The target was an Lsr2 family protein from Actinomycetes.

Target sequence: MAKQTTVTITDDLDGSNNAKEVSFSLDGRTWVIDLSPKNRAALEKALKPYIVKATEQGTSQGRAKTARSASRRKPRTDHGAVREWARKNGHPVSDRGRISAEVLKAYDAAQ

Starting minibinder sequence: SHFTPSERRELAAARRRAQRMSTEQLLDLAFRLIIRAVRSVVRAEEYGPSPAGRRAERADLRYQARVMIIMEILRERRARAARANQ

Backbone model:
């Protein structure tokens, strides 16, 4: 006798099936909500450049990858200068790899 | 999109209320307004080019304007805090 478990994610706004987890950030705070394709499209339409874009999260891909697609246009600013500034101001930053959106935002705000 | 005088008065009142709210309260309000905007977009699509659809489009615009007001306030508060930490 085989036991099968089916996980169905429902939309948090209207209860419809076929939802996926979506996260988005405002001013450094992150919300997580389950949205159907229709409500995900509506969220994108409702969000403007002044609101951090929602990031779709898959069930199996892990959340560590979501930050890597957040920057579509790399700043023309030298990342070395950003890292140096961040170190002087006590922001966590590595010697290489991506500079977090929070650090970039703080750097831009200080200029 | 242009706001009517009544809508502009509503937005001005919303700005005054928002300026009295804590940062935590503003973020919670912004989330609720975004959800209302999402529902308005869906409703506008559902009703199409009809009076109900136009009302939903107007509501979406007002919710988005209120979110913009909140984000402006939060940006100003962060700028003030940054100067105070110099």
């Amino acid at each position: 006798m085989a036991k099968q478990t089916t996980v169905t994610i429902t939309d948090d706004l209207d209860g419809s099936n076929n939802a996926k987890e979506v996260s988005f950030s405002l001013d450094g705070r992150t919300w997580v909500i389950d949205l159907s394709p229709k409500n995900r499209a509506a969220l994108e339409k409702a969000l403007k450049p002044y609101i951090v874009k929602a990031t779709e999260q898959g069930t199996s891909q892990g959340r560590a990858k979501t930050a890597r697609s957040a920057s579509r246009r790399k700043p023309r600013t030298d990342h070395g200068a950003v890292r140096e500034w961040a170190r002087k101001n006590g922001h966590p930053v590595s010697d290489r790899g991506r500079i977090s959106a929070e650090v970039l935002k703080a750097y831009d705000a200080a200029q | 999109s242009h706001f009517t005088p009544s809508e502009r008065r509503e937005l001005a009142a919303a700005r005054r209320r928002a300026q009295r709210m804590s940062t935590e309260q503003l973020l919670d309000l912004a989330f609720r307004l975004i959800i209302r905007a999402v529902r308005s977009v869906v409703r506008a699509e559902e009703y199409g080019p009809s009076p109900a659809g136009r009302r939903a489009e107007r509501a979406d615009l007002r919710y988005q304007a209120r979110v913009m007001i909140i984000m402006e306030i939060l940006r100003e508060r962060r700028a003030r805090a940054a100067r105070a930490n110099q």

All structures and outcomes below are predictions from a structural model, and none was verified by measurement.

## Candidate 1

Met68 to Gln with Leu74 to Phe, both in binder helix 3, gave a large predicted loss in binding against the template (the best design so far, here the starting one). Met68 had rested on target Tyr50 and Leu74 on target Asp27, but the mutant could not be placed reliably. A more polar neighbor for the tyrosine or extra bulk beside the aspartate could have been responsible. Neither mutation was kept.

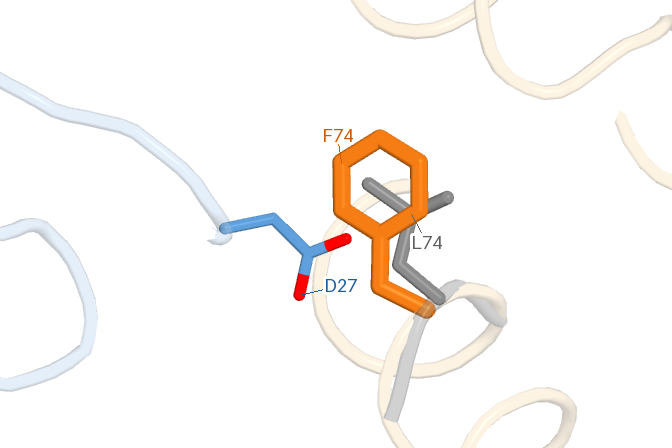
Leu74 to Phe beside target Asp27, with the old side chain gray, the new one orange and the target blue. Throughout, dashed lines are the polar contacts of just the one model drawn; the text goes by what most predictions agree on, which may be fewer bonds.

## Candidate 2

With Ile35 to Phe and Val41 to Ile in helix 2, the template remained by far the better predicted binder. Ile35 had touched the target's loop residue Leu13, while Val41 lay against Ala42 and Lys45 on a target helix. No dependable complex emerged. Both mutations added size while staying hydrophobic, which suggested that at least one site had little spare room.

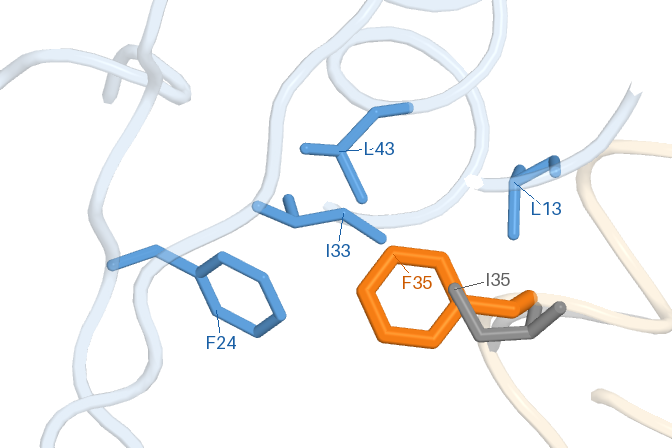
Ile35 to Phe among target Leu13, Phe24, Ile33 and Leu43.

## Candidate 3

Given Leu27 to Tyr and Ala30 to Met in helix 2, the candidate was expected to surpass the template in binding. Leu27 had lain against target Leu26, Arg29 and Trp31. Tyrosine kept the Arg29 and Trp31 contacts and hydrogen bonded to both the backbone and side chain of target Asp27. Ala30 had only grazed target Leu26, whereas the longer methionine settled against it and target Trp31.

The added bonding and packing apparently outweighed a lost salt bridge between binder Asp28 and target Arg29, though neither mutation could take sole credit. This became the template.

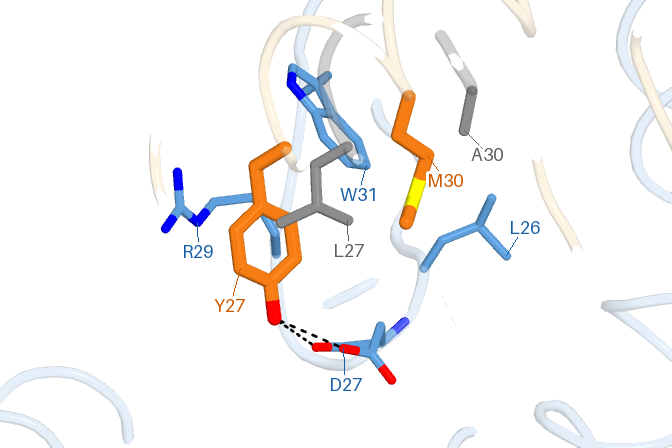
Leu27 to Tyr and Ala30 to Met with target Leu26, Asp27, Arg29 and Trp31.

## Candidate 4

For Glu46 to Arg, the predicted binding outcome against the template was a wash. Neither side chain at this helix 2 position made lasting contact with the target, probably explaining why a charge reversal mattered so little. The template stayed as it was.

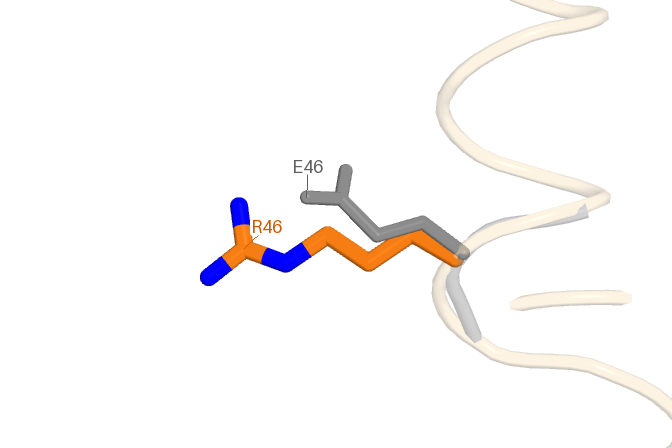
Glu46 to Arg, with no target residue near enough to draw.

## Candidate 5

Once Tyr27 to Asp, Arg39 to Val and Met71 to Phe went in, the template was predicted to be much the better binder. In the template, Tyr27 bonded to target Asp27, Arg39 in helix 2 bonded to the backbone of target Leu13, and Met71 in helix 3 leaned on target Tyr50. The candidate had no trustworthy placement. Trading a ring for a negative charge beside the target's aspartate was one plausible cause, but the other mutations may have contributed.

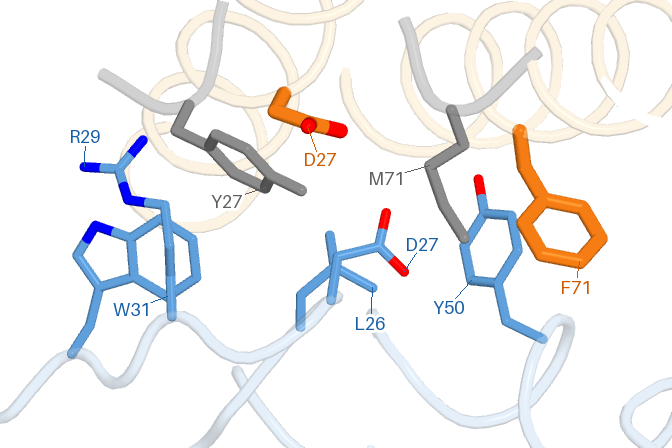
Tyr27 to Asp and Met71 to Phe with target Leu26, Asp27, Arg29, Trp31 and Tyr50.

## Candidate 6

Carrying Tyr27 to Arg and Ile35 to Leu, this candidate was expected to bind far less well than the template. Its position on the target was unresolved. Arginine might look suited to target Asp27, but the tyrosine had also lain against target Trp31 and the positively charged Arg29, which could repel it. Leucine's different branching may also have disturbed the fit at target Leu13.

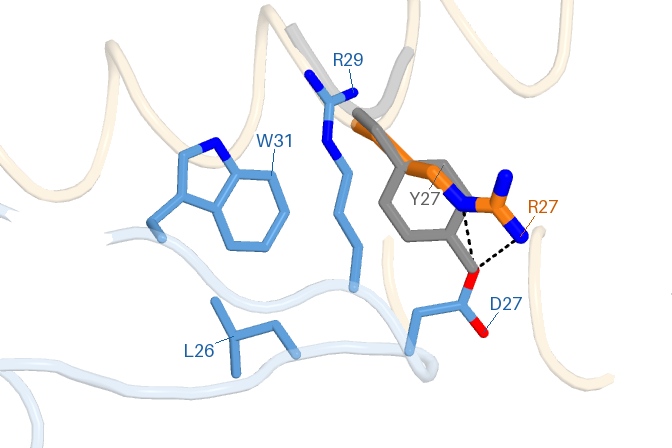
Tyr27 to Arg near target Leu26, Asp27, Arg29 and Trp31.

## Candidate 7

The computed result of Val41 to Ser alone was a large loss in binding relative to the template. Valine had covered target Ala42 and Lys45, and with serine the model found no convincing arrangement. The small hydroxyl side chain probably could not replace valine's nonpolar contact with the alanine methyl and the lysine's carbon chain.

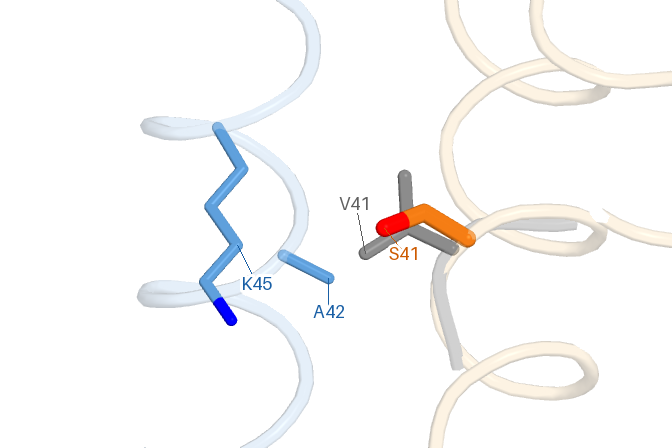
Val41 to Ser opposite target Ala42 and Lys45.

## Candidate 8

With Phe31 to Tyr in helix 2, the template was outperformed in predicted binding. Both rings sat against Phe24 and Trp31 on the target's strands, so the contacts did not explain the benefit of the hydroxyl. Tyr31 joined Tyr27 and Met30 in the new template.

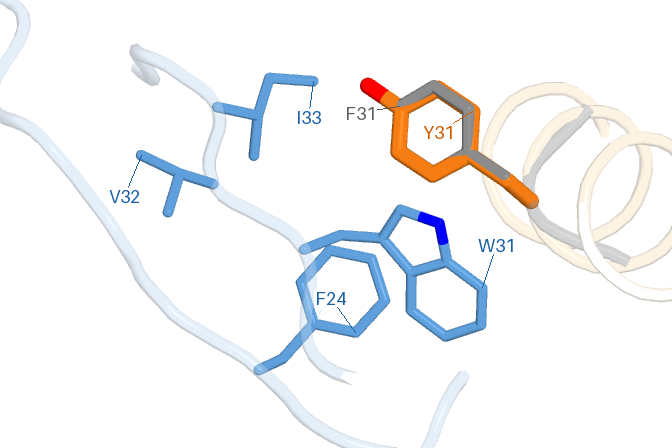
Phe31 to Tyr with target Phe24, Trp31, Val32 and Ile33.

## Candidate 9

Given Tyr31 to Arg and Val38 to Leu, predicted binding fell far short of the template's. Tyr31 had met the target's aromatic Phe24 and Trp31, and Val38, further along helix 2, had nestled among target Leu13, Ala42 and Leu43. No reliable complex was obtained. Charge on the aromatic patch, crowding around position 38, or both could account for this.

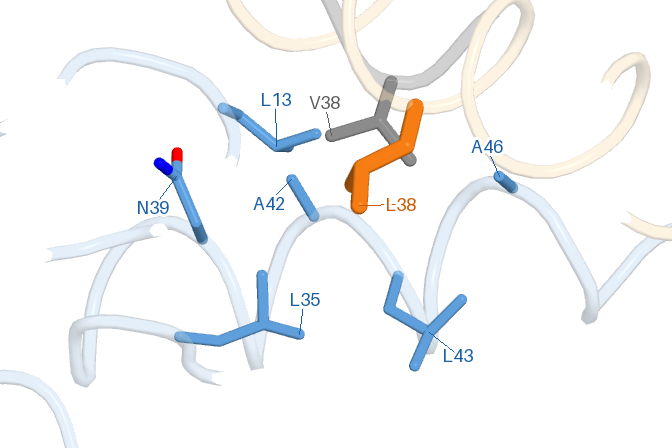
Val38 to Leu amid target Leu13, Asn39, Ala42 and Leu43.

## Candidate 10

Ser6 to Ala, Ile34 to Val and Arg54 to Tyr together left predicted binding about level with the template. Positions 6 in helix 1 and 54 in helix 3 had no persistent target contact before or after. In helix 2, the smaller Val34 still reached target Phe24 and Leu47. Binder Leu74 gained contact with target Asp27 while Met71 lost target Leu26, perhaps an even trade. The set was not adopted.

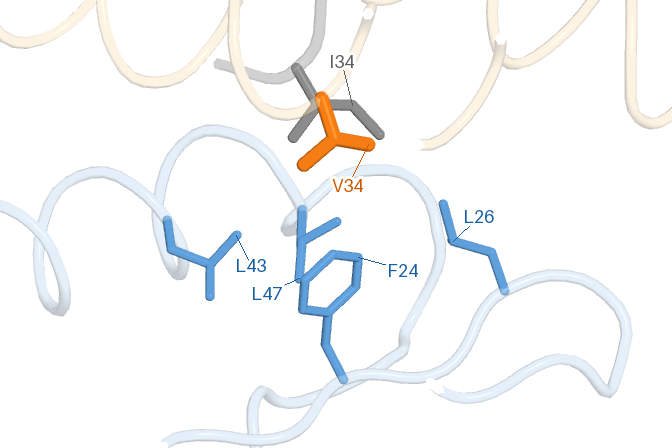
Ile34 to Val facing target Phe24, Leu26, Leu43 and Leu47.

## Candidate 11

After Tyr63 to His in helix 3, the template was matched as a predicted binder and was retained. Tyrosine had made no stable target contact, and histidine only brushed target Tyr50. The position seemed too peripheral to matter much.

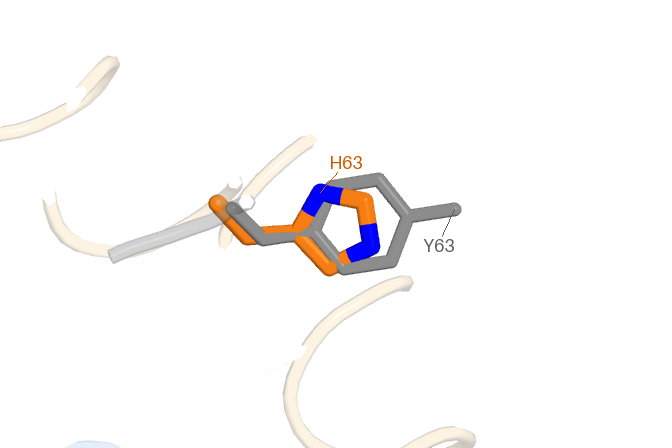
Tyr63 to His, with no target residue within drawing range.

## Candidate 12

With Ile34 to Val, Tyr63 to His and Arg77 to Gln, the candidate was expected to roughly equal the template in binding. Valine again preserved the contacts with target Phe24 and Leu47, and binder Met71 again slipped off target Leu26. Positions 63 and 77 in helix 3 did not steadily engage the target in either form, consistent with the neutral result. Nothing was carried forward.

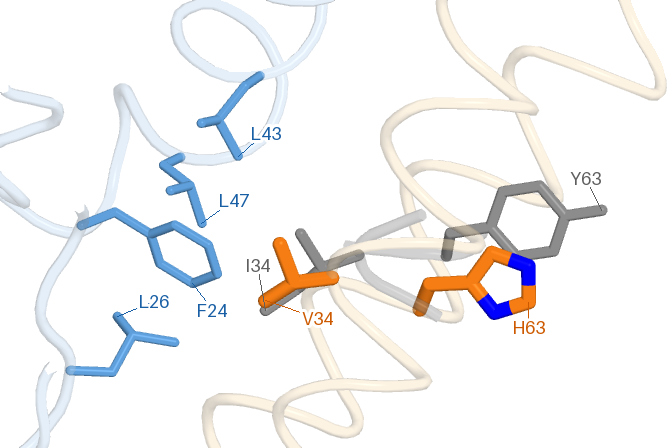
Ile34 to Val and Tyr63 to His, shown with target Phe24, Leu26, Leu43 and Leu47.

## Candidate 13

Compared with the template, Tyr27 to Arg plus Met71 to Lys brought a steep loss in modelled binding. The candidate could not be positioned with confidence. It gave up the tyrosine that bonded to target Asp27 and put a charge where methionine had lain against target Leu26 and Tyr50. Either could have hurt, since charged groups are costly to remove from water.

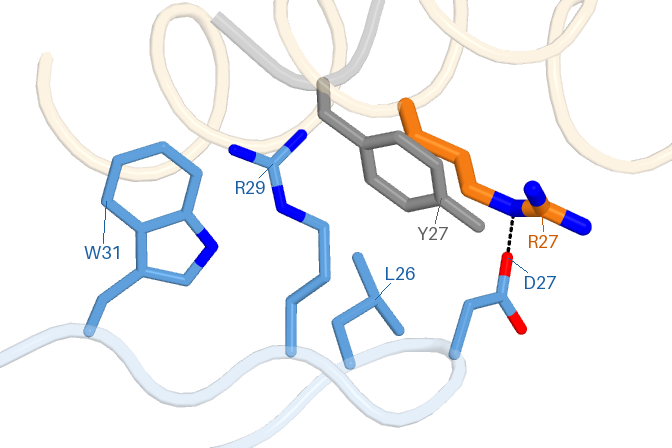
Tyr27 to Arg alongside target Leu26, Asp27, Arg29 and Trp31.

## Candidate 14

When Tyr31 to Trp, Val38 to Gln and Leu74 to Phe were combined, the template stayed far ahead in predicted binding. No clear binding geometry emerged. Tryptophan may have been too large against target Phe24 and Trp31, and glutamine too long or polar for target Leu13, Ala42 and Leu43. Leu74 had only skimmed target Asp27, but a cost from phenylalanine could not be excluded.

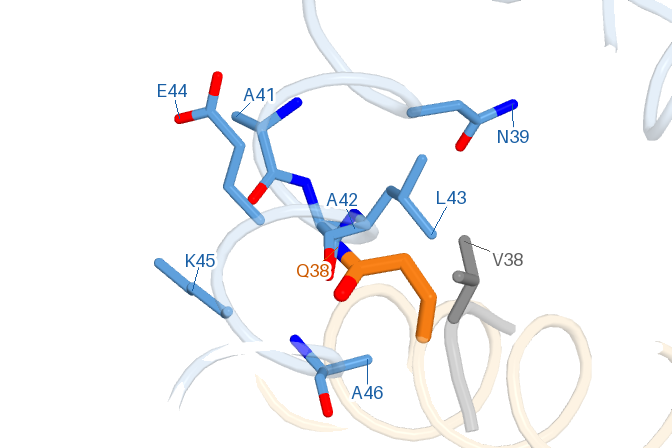
Val38 to Gln near target Asn39, Ala42, Leu43 and Ala46.

## Candidate 15

Given Arg39 to Trp and Arg75 to Lys, binding was expected to be on a par with the template. Trp39 touched target Leu13 and Asp14 but lacked arginine's hydrogen bond to the Leu13 backbone. In helix 3, Arg75 had sat near the like-charged target Lys53, whereas Lys75 had no regular partner. Binder Glu46 also lost a salt bridge to target Lys38. Gains and losses may have cancelled, and the template was unchanged.

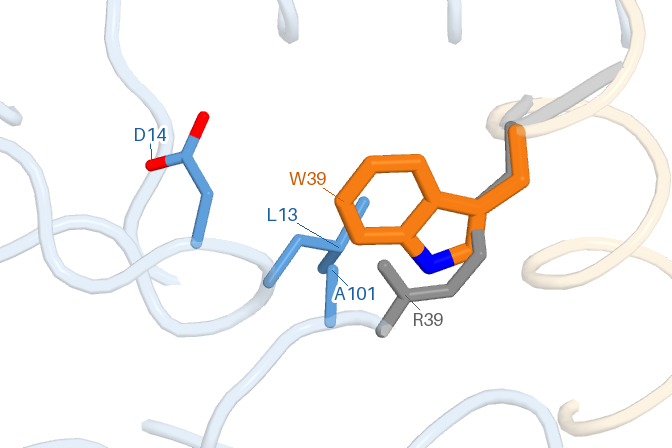
Arg39 to Trp with target Leu13, Asp14 and Ala101.

## Candidate 16

The predicted outcome for Ile34 to Val, Val41 to Ile and Arg78 to Trp was a large drop in binding from the template. The bound arrangement was uncertain. Val34 had been tolerated before, so suspicion fell on the others. Ile41 added bulk against target Ala42 and Lys45, as in candidate 2, and Trp78 removed the helix 3 charge that had formed a salt bridge with target Asp27.

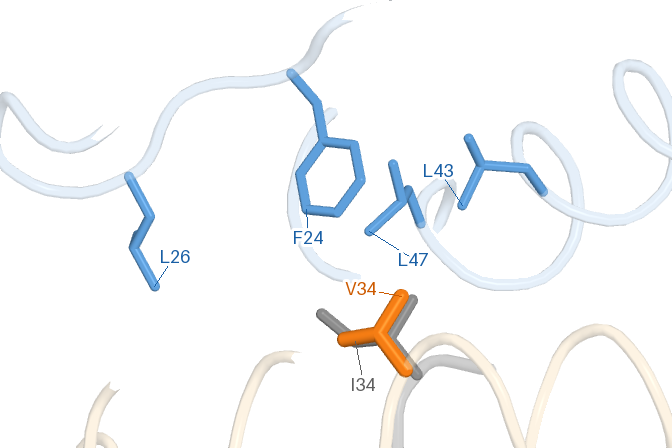
Ile34 to Val near target Phe24, Leu26, Leu43 and Leu47.

## Candidate 17

With Ile34 to Val, Glu46 to Arg and Asp60 to Leu in place, the template was overtaken in predicted binding. Val34 held on to target Phe24 and Leu47, while Arg46 gave up glutamate's salt bridge to target Lys38. In helix 3, Leu60 lightly touched target Ala46, where aspartate had made no lasting contact.

Elsewhere, binder Val41 now reached target Ala46, Gln64 hydrogen bonded to that alanine's backbone, and Leu74 closed on target Asp27. Leu60 may have helped the helices settle, since the other mutations had appeared in neutral candidates, but it was never tested alone. All three entered the template.

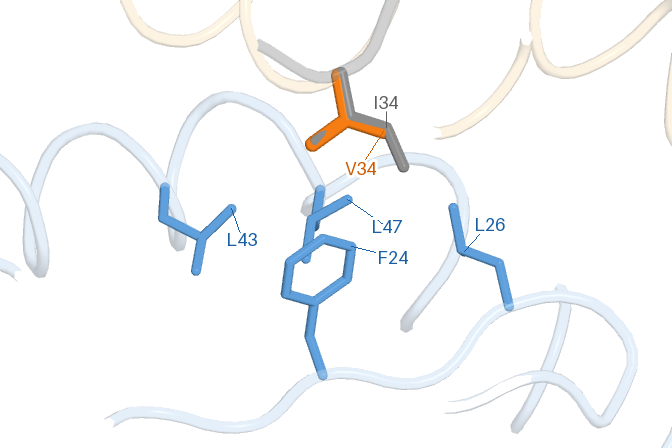
Ile34 to Val beside target Phe24, Leu26, Leu43 and Leu47.

## Candidate 18

Bearing Val38 to Ala, Leu74 to Val and Arg75 to Lys, the candidate was expected to fall short of the template in binding. Ala38 kept target Leu43 but lost Leu13 and Ala42. Val74 made only glancing contact with target Asp27, as did the previously unengaged position 75. Binder Ile35 picked up target Ile33, apparently too little to repay the thinner packing. The mutations were dropped.

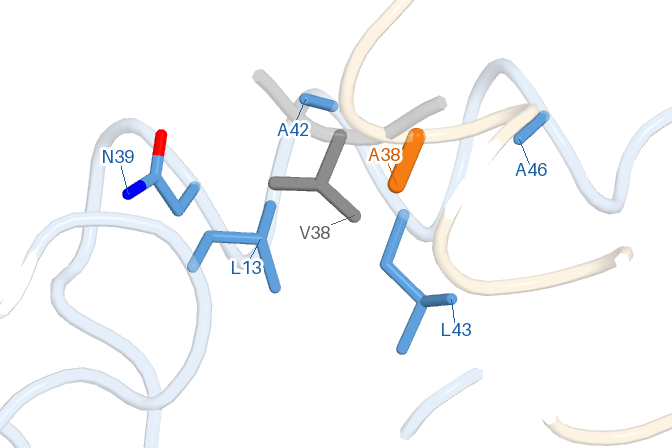
Val38 to Ala with target Leu13, Asn39, Ala42, Leu43 and Ala46.

## Candidate 19

Against the template, Asp28 to Thr with Tyr31 to Phe made no clear difference to predicted binding and was not kept. Position 28 in helix 2 lacked a steady partner either way, and Phe31 retained target Phe24 and Trp31. The hydroxyl's advantage in candidate 8 may therefore have depended on the surrounding sequence, or Thr28 may have offset its loss.

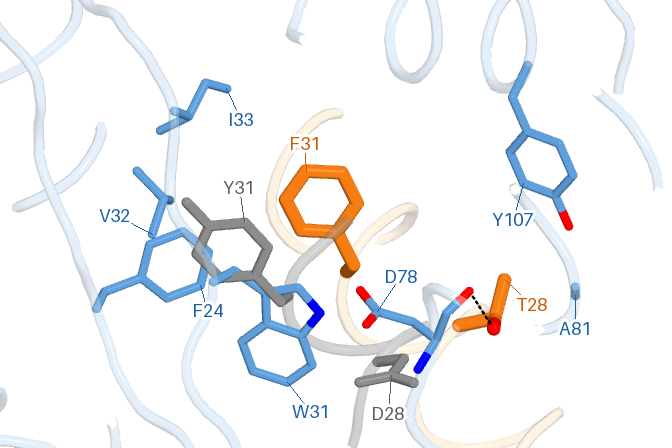
Tyr31 to Phe and Asp28 to Thr, with target residues including Phe24, Trp31, Val32 and Ile33.

## What the predictions favored

The best design was candidate 17, predicted to bind far better than the start. It carried Leu27 to Tyr, Ala30 to Met, Phe31 to Tyr, Ile34 to Val, Glu46 to Arg and Asp60 to Leu.

Final sequence: SHFTPSERRELAAARRRAQRMSTEQLYDLMYRLVIRAVRSVVRAERYGPSPAGRRAERALLRYQARVMIIMEILRERRARAARANQ

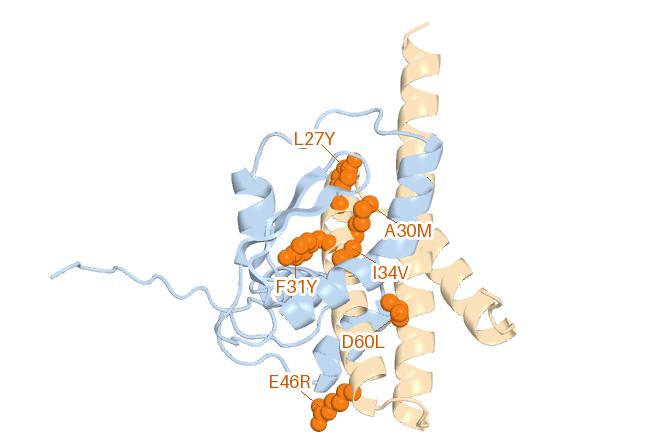
The whole final complex, with the target pale blue, the binder pale orange and side chains that differ from the start as orange spheres.

The predictions favored a closely fitted, mostly hydrophobic face on binder helix 2. That meant Tyr27 to combine ring packing with hydrogen bonds to target Asp27, Met30 over target Leu26, Tyr or Phe at 31 against target Phe24 and Trp31, and Val or Ile at 34 against target Phe24 and Leu47. Further along, the branched Ile35, Val38 and Val41 suited target Leu13 and the helix around target Ala42.

On helix 3, the favored design surrounded target Tyr50 with Gln64, Val67, Met68 and Met71, and set Leu74 against target Asp27. Polar contacts completed the interface: binder Glu24, Glu45 and Arg78 paired with target Arg29, Lys45 and Asp27, respectively, and binder Arg39 bonded to the backbone of target Leu13. Binder positions 6, 28, 46, 54, 63 and 77 tolerated the substitutions tried.

The clearest thing to avoid was serine at binder position 41. Evidence from combined mutations, and so less certain, also argued against charge at 27, 31 or 71, glutamine at 38 or 68, extra bulk at 35, 38, 41 or 74, trimming 38 or 74, and giving up Arg78.